# Mutations in a minibinder against a flavodoxin-like domain-containing protein

Our target was a flavodoxin-like domain-containing protein.

Target sequence: MADITLISGSTLGSAEYVAEHLAEKLEEQGYSTETLHGPELDEVPLQGIWLVVTSTHGAGELPDNLQPLFEQIETQQPDLTRVRFGAVGIGSSEYDTFCGGIKIVDRVLIASGAQRIGEVLEIDVTKHEIPEDPAEIWLTNWVKVIN

Starting minibinder: NDEGLTEEQKEASRREIRERYRLTEELSAEIRRDFPDSERGKNLLEKLAGILGKVDAFVAAEEFLMAKRFVRNALYALEPFVENPPAAGQ

This is the structural model for those sequences.
């Protein structure tokens, strides 16, 4: 089992690229990682550390490739009390629903018993030409609190 | 840094950039077709044309790391629009 499972979803791949970058940085620090793009519930471990990266679709919803996982969590109500997670959202402040997707992730996981580690990161693409840069800075602090 | 790339690595980079460039052009055409009256869509198309011009320049200079970063910027700019399309006339 990997030390950290990265879970990502977006329509054009922004969250997947950020997740892959963060996985690389975690491995450089000695963590083992597994990166899952748009997984379903039976593909994710129900314990350990998750790092979730998602964009926002429509009226503040999850993108199509990540929504099934969280619908399954809400309907099947797995016991996630052994899960700790970090949360990274990507979006544009030009929209009223800025980073609504990661807010859904945070709410659903906490309601299922998971513990959020650190603060939610919300990356605004209007302020960051390279979203990986603020994600990497955030990660430097996040790894200090996961153990 | 592009220094030390083999010719095989350079060609792989060109292929990757070309594929993402083509996707940007396809999505731009869809935006032009489906949201012709959107001011937000028109502004996005203008921005994408500028970004693709920079990608062309970086590829011609064999600066493939920069070309890959800029074509990724095109996708990042496109994504919120694709995920939250405007109503007609916006």
């Amino acid at each position: 089992m990997a030390d950290i499972t990265l879970i990502s979803g977006s329509t054009l791949g922004s969250a997947e690229y950020v997740a892959e970058h963060l996985a690389e940085k975690l491995e450089e620090q000695g963590y083992s990682t597994e990166t899952l793009h748009g997984p379903e519930l039976d593909e994710v471990p129900l314990q350990g550390i998750w790092l979730v990266v998602t964009s926002t679709h429509g009226a503040g919803e999850l993108p199509d490739n990540l929504q099934p996982l969280f619908e399954q969590i809400e309907t099947q109500q797995p016991d996630l009390t052994r899960v700790r997670f970090g949360a990274v959202g990507i979006g544009s402040s030009e929209y009223d629903t800025f980073c609504g997707g990661i807010k859904i992730v945070d709410r659903v996981l906490i309601a299922s018993g998971a513990q959020r580690i650190g603060e939610v990161l919300e990356i605004d693409v209007t302020k960051h030409e390279i979203p990986e840069d603020p994600a990497e800075i955030w990660l430097t602090n996040w790894v200090k609190v996961i153990n | 840094n592009d220094e030390g790339l083999t010719e095989e690595q350079k060609e792989a980079s060109r292929r990757e950039i070309r594929e993402r460039y083509r996707l940007t052009e396809e999505l731009s055409a869809e935006i032009r077709r489906d949201f012709p009256d959107s001011e937000r869509g028109k502004n996005l198309l203008e921005k994408l044309a500028g970004i693709l011009g920079k990608v062309d320049a970086f590829v011609a200079a064999e600066e493939f790391l920069m070309a890959k970063r800029f074509v990724r910027n095109a996708l990042y700019a496109l994504e919120p629009f694709v995920e939250n399309p405007p109503a007609a006339g916006q």

All the structures and outcomes that follow came from computation, with nothing measured at the bench.

## Ile51Leu and Tyr76Val

The first variant paired Ile51Leu in the binder's helix 2 with Tyr76Val in helix 3, and it outperformed the starting design in silico. Tyr76 had rested against the target's Ser14 and Tyr17. Valine kept Ser14 and exchanged Tyr17 for Val125 and Pro131, while binder Pro80 also reached Val125.

Position 51 made no lasting contact in either form. The smaller valine may have let helix 3 settle closer, but the pairing left the credit unresolved. Both mutations were carried forward.

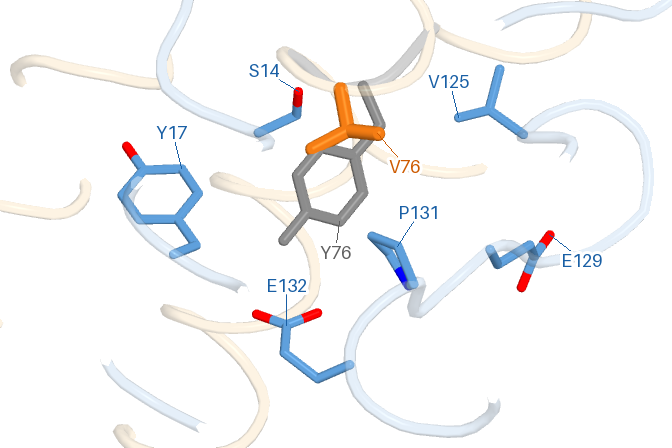
Tyr76Val, with the old side chain in gray, the new one in orange, and target residues including Ser14, Tyr17, Val125 and Pro131 in blue. Here and below, any dashes link polar atoms that lie close in one sampled model; some don't hold up in repeat predictions, and the text doesn't count them.

## Leu27Trp and Val82Arg

Leu27Trp in helix 1, together with Val82Arg in helix 3, scored far below the best design so far and was dropped. Both original side chains had leaned on target Leu12. Bulk or charge may have spoiled that hydrophobic patch, though the variant could not be placed reliably enough to tell.

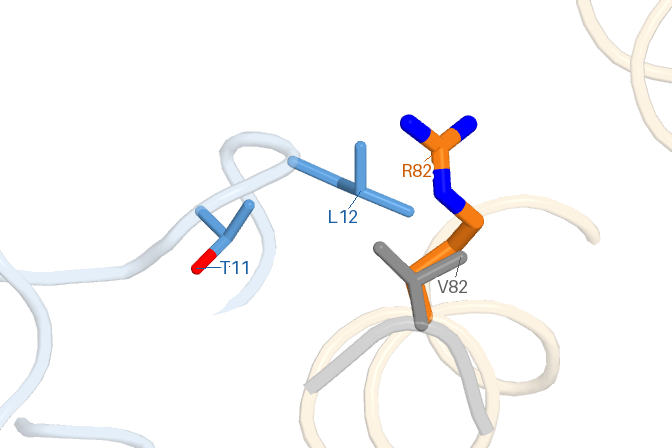
Val82Arg beside the target's Thr11 and Leu12.

## Asn73Ala

Asn73Ala, in helix 3, was predicted to improve binding greatly and was kept. Asparagine and alanine both merely grazed the target's Glu129 and Ile130, so the contacts did not explain the gain. Perhaps alanine's stronger preference for a helix steadied this stretch.

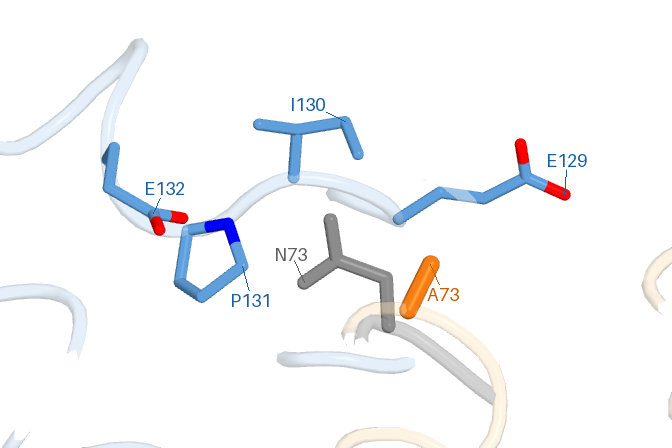
Asn73Ala near target residues Glu129 through Glu132.

## Glu79Gln

Farther along helix 3, Glu79Gln underperformed by a wide margin in silico, so glutamate stayed. Glu79 had hydrogen-bonded to the target backbone from Thr11 through Ser14, and to the Ser14 side chain. Glutamine made a very similar network, adding target Ser10 and losing the Ser14 backbone.

The likelier difference was charge. A loop that points several backbone NH groups at one spot suits an anion, and glutamine is neutral.

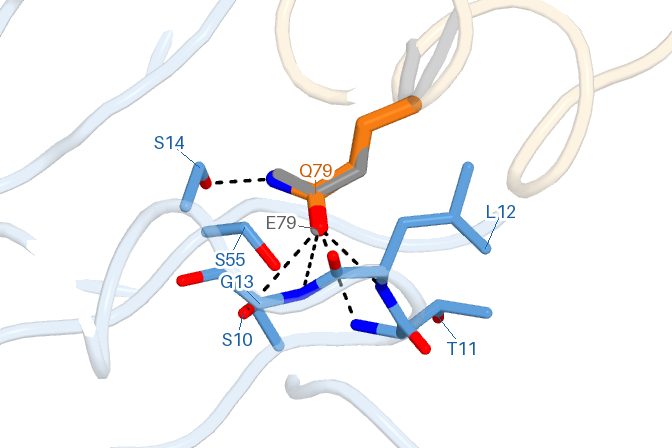
Glu79Gln with target residues Ser10 through Ser14 and Ser55.

## Glu79Asp

Glu79Asp also scored far below the best design so far and was discarded. Aspartate preserved the charge and most of the hydrogen bonds, but lost the one to the backbone of target Gly13 and now pressed against Thr11 and Ser14. Being one carbon shorter, it probably could not seat its carboxylate as well, suggesting that reach mattered alongside charge.

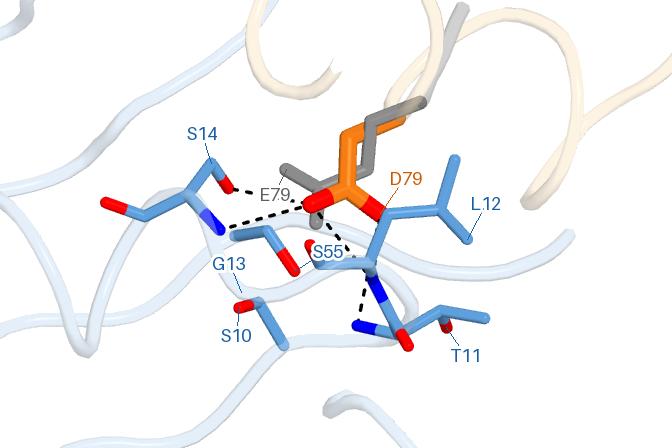
Glu79Asp with the target's Thr11, Leu12, Gly13 and Ser14.

## Pro80Lys

Next door, Pro80Lys was predicted to impair binding severely and was set aside. Proline had nestled against the target's Ser92, Tyr95 and Val125, and lysine let go of Tyr95. Binder Arg40 moved its hydrogen bond from the target's Glu94 backbone to Tyr95, and binder Val82 came away from target Leu12. A long, charged chain seemed a poor substitute for a compact ring here.

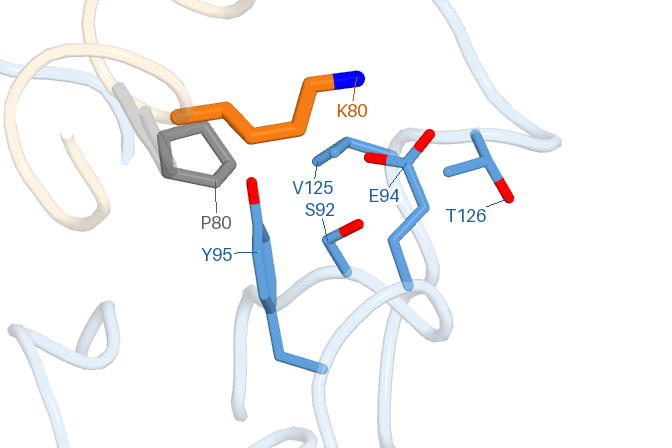
Pro80Lys among the target's Ser92, Glu94, Tyr95 and Val125.

## Glu83Leu

At the end of helix 3, Glu83Leu scored far below the best design so far and was rejected. Glu83 had hydrogen-bonded to the backbone and side chain of target Thr11, to Ser55 and, through its own backbone, to Gly58. Leucine only rested against Thr11 and His57.

The binder's Glu79 and Asn84 also lost bonds to the target backbone, although Glu79 picked up target Ser55. This polar pocket apparently needed a side chain able to form hydrogen bonds.

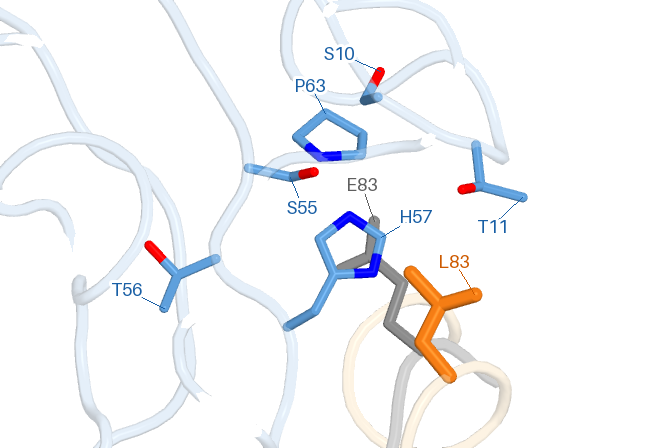
Glu83Leu with the target's Thr11, Ser55, Thr56 and His57.

## Arg72Trp

Arg72Trp, in helix 3, scored above the best design so far and took its place. Arginine had lain against target Tyr17, whereas tryptophan covered both Tyr17 and Gly13. A broad, flat ring plausibly suited the surface that a glycine leaves open.

Elsewhere, binder Arg69 gained a salt bridge to target Glu132, while binder Arg20 lost its hydrogen bond to target Tyr17.

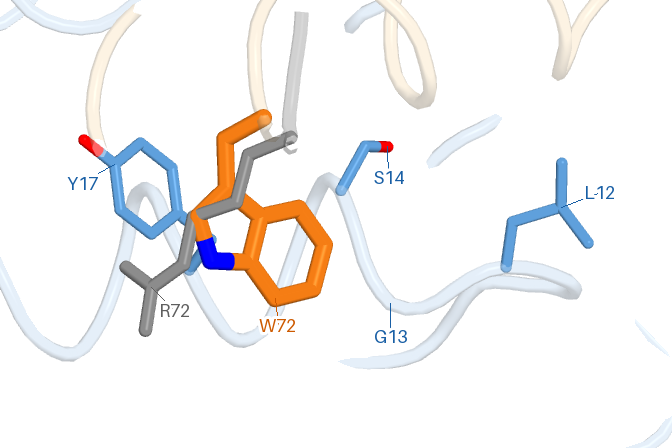
Arg72Trp beside the target's Gly13 and Tyr17.

## Glu39Lys

Glu39Lys, in helix 2, left predicted binding essentially unchanged and was not adopted. Neither side chain engaged the target consistently, which probably explained why even a charge reversal mattered so little.

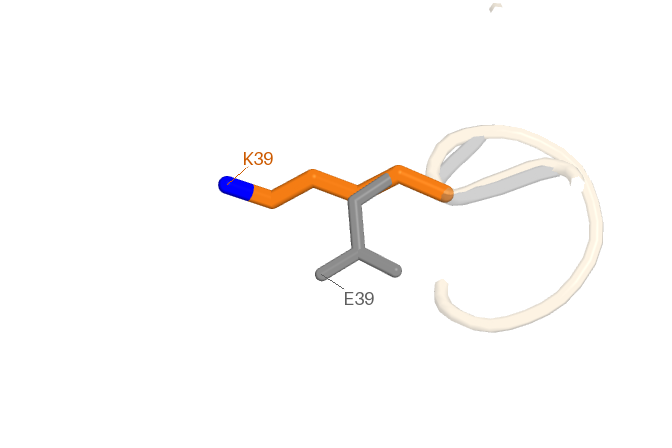
Glu39Lys, with no target residue close enough to draw.

## Glu79His

Back at position 79, Glu79His was predicted to impair binding sharply and went no further. Histidine touched the target's Leu12 and hydrogen-bonded to Ser55, but gave up all of glutamate's hydrogen bonds along Ser10 through Ser14. A rigid, mostly neutral ring seemed unable to stand in for the carboxylate.

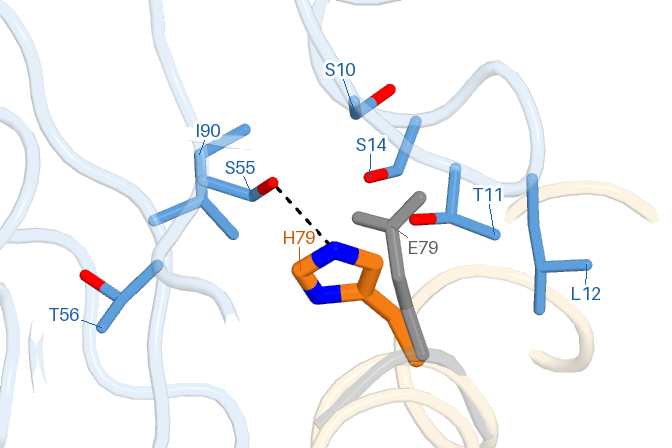
Glu79His with the target's Ser10, Leu12, Ser14 and Ser55.

## Leu51Tyr and Glu79Arg

The variant combining Leu51Tyr and Glu79Arg underperformed heavily in silico, and neither mutation was kept. Leu51 had by then been touching target Glu129, and Glu79 had held the target's Ser10 loop. No dependable binding arrangement emerged for the variant. A positive charge in a site suited to an anion was the natural suspect, but the tyrosine could have contributed too.

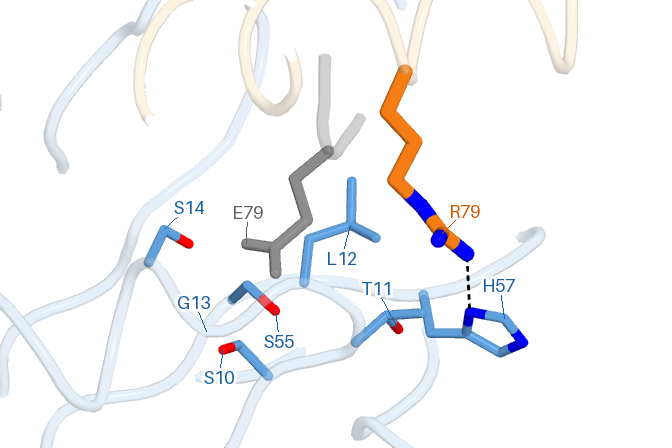
Glu79Arg with target residues Ser10 through Ser14, Ser55 and His57.

## Ser13Leu and Arg20Lys

Two mutations in the binder's helix 1, Ser13Leu and Arg20Lys, were together predicted to improve binding, and both were retained. Neither position held a persistent target contact before or after, although binder Lys68 newly met target Tyr17. The benefit may have come indirectly through the binder's own fold, and it could not be assigned to either mutation.

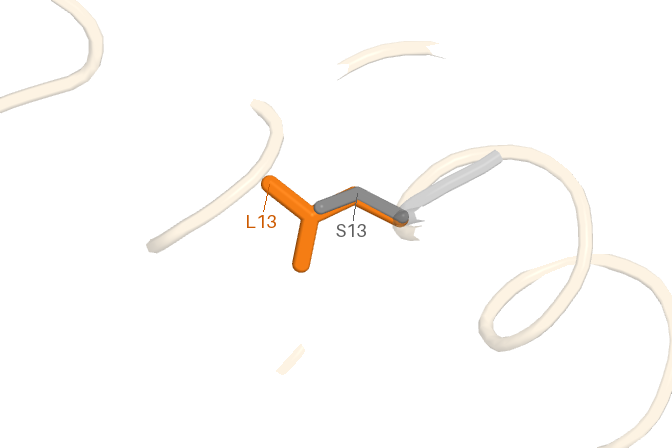
Ser13Leu on the binder, with no target residue near enough to show.

## Pro80Phe

Pro80Phe scored below the best design so far, so proline remained. Proline had been touching the target's Gly91 and Ser92, and phenylalanine extended that to Ser55, Ile90, Tyr95 and Val125, with a backbone hydrogen bond to Tyr95.

But binder Glu79 lost its bond to target Gly13, and binder Glu83 lost touch with target Thr56. The larger ring may have won its extra contacts by nudging those glutamates out of position.

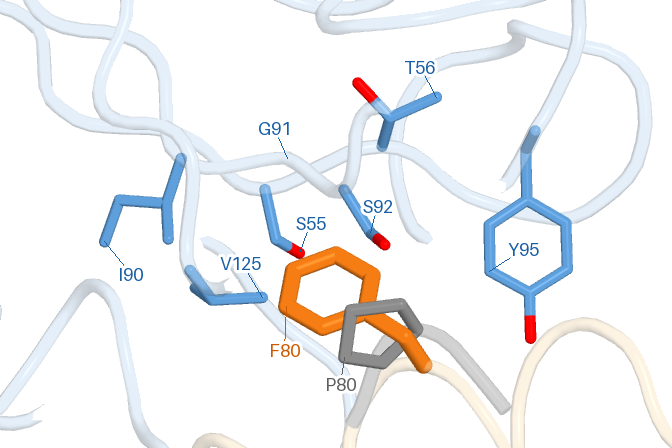
Pro80Phe among the target's Ser55, Ile90, Gly91, Ser92, Tyr95 and Val125.

## Trp72Tyr

Trp72Tyr underperformed in silico and was left behind. Tyrosine still lay against target Tyr17 but no longer covered Gly13, and binder Glu79 lost its hydrogen bond to that same glycine. Arginine had missed Gly13 as well, so tryptophan's advantage probably came from its breadth more than from aromatic character alone.

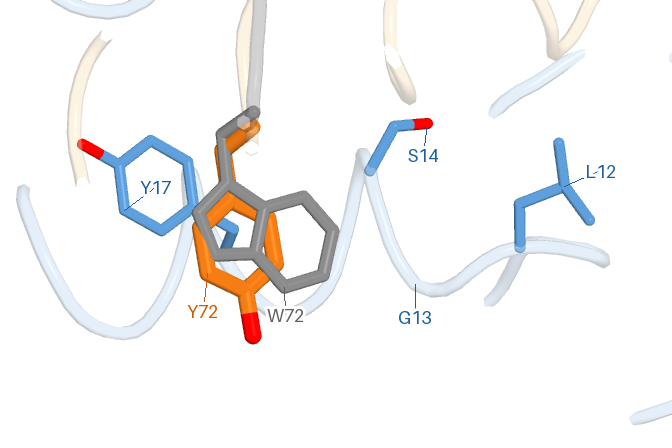
Trp72Tyr beside the target's Gly13 and Tyr17.

## Arg40Leu

In helix 2, Arg40Leu scored about level with the best design so far, and arginine stayed. A hydrogen bond to the backbone of target Glu94 gave way to simple packing against that residue. The binder's Phe70 and Pro80 gained contacts with the target's Glu129 and Tyr95, respectively. Either the bond was worth little or the new packing made up for it.

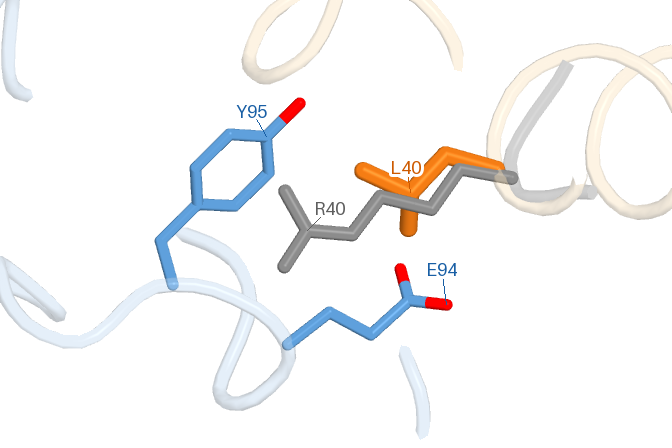
Arg40Leu near the target's Glu94 and Tyr95.

## Glu79Asn and Glu83His

Glu79Asn with Glu83His was predicted to impair binding, and both glutamates were retained. The short, neutral Asn79 hydrogen-bonded to the target's Ser14 and Ser55 but lost the backbone network. His83 preserved the contacts of Glu83 and added a hydrogen bond to target His57.

The setback was milder than in the other variants at position 79. Histidine may have offset some of the loss, but neither mutation was tested alone.

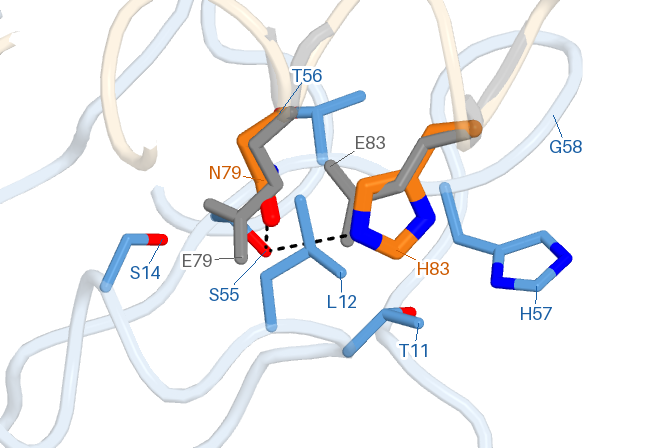
Glu79Asn and Glu83His with the target's Thr11, Ser14, Ser55 and His57.

## The final design and what the target favored

The overall best design carried Ser13Leu, Arg20Lys, Ile51Leu, Arg72Trp, Asn73Ala and Tyr76Val. It scored far above the start, and its interface was predicted with confidence.

Final sequence: NDEGLTEEQKEALRREIREKYRLTEELSAEIRRDFPDSERGKNLLEKLAGLLGKVDAFVAAEEFLMAKRFVWAALVALEPFVENPPAAGQ

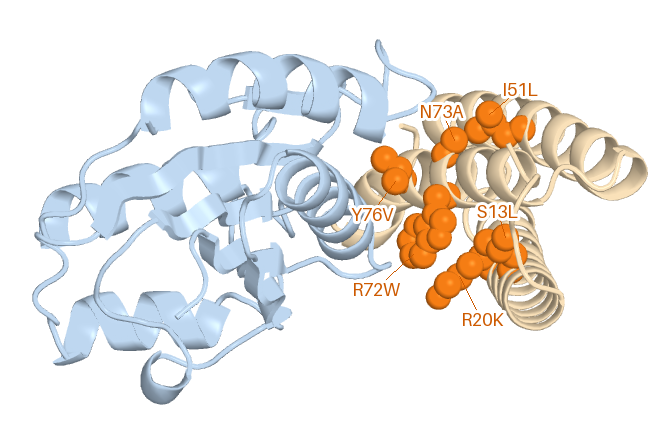
The final complex, with the target in pale blue, the binder in pale orange and the side chains that differ from the start as orange spheres.

So what did this target want? The predictions favored a binder anchored through helix 3 by two glutamates. Glu79 appeared to need both its charge and its length to engage the target backbone from Thr11 through Ser14. Glu83 supplied hydrogen bonds to the target's Thr11 and Ser55, which leucine could not replace.

Around those anchors, the predictions favored a broad tryptophan at 72 over the target's Gly13 and Tyr17, a small alanine at 73 and a compact proline at 80. Valine at 76 also fitted, though it arrived with another mutation. Positions 39 and 40 tolerated the substitutions tried.

The changes to avoid, by these predictions, were replacing Glu79, putting a hydrophobic side chain at 83, enlarging position 80, and bringing bulk and charge together to positions 27 and 82, where modest hydrophobic side chains flanked target Leu12.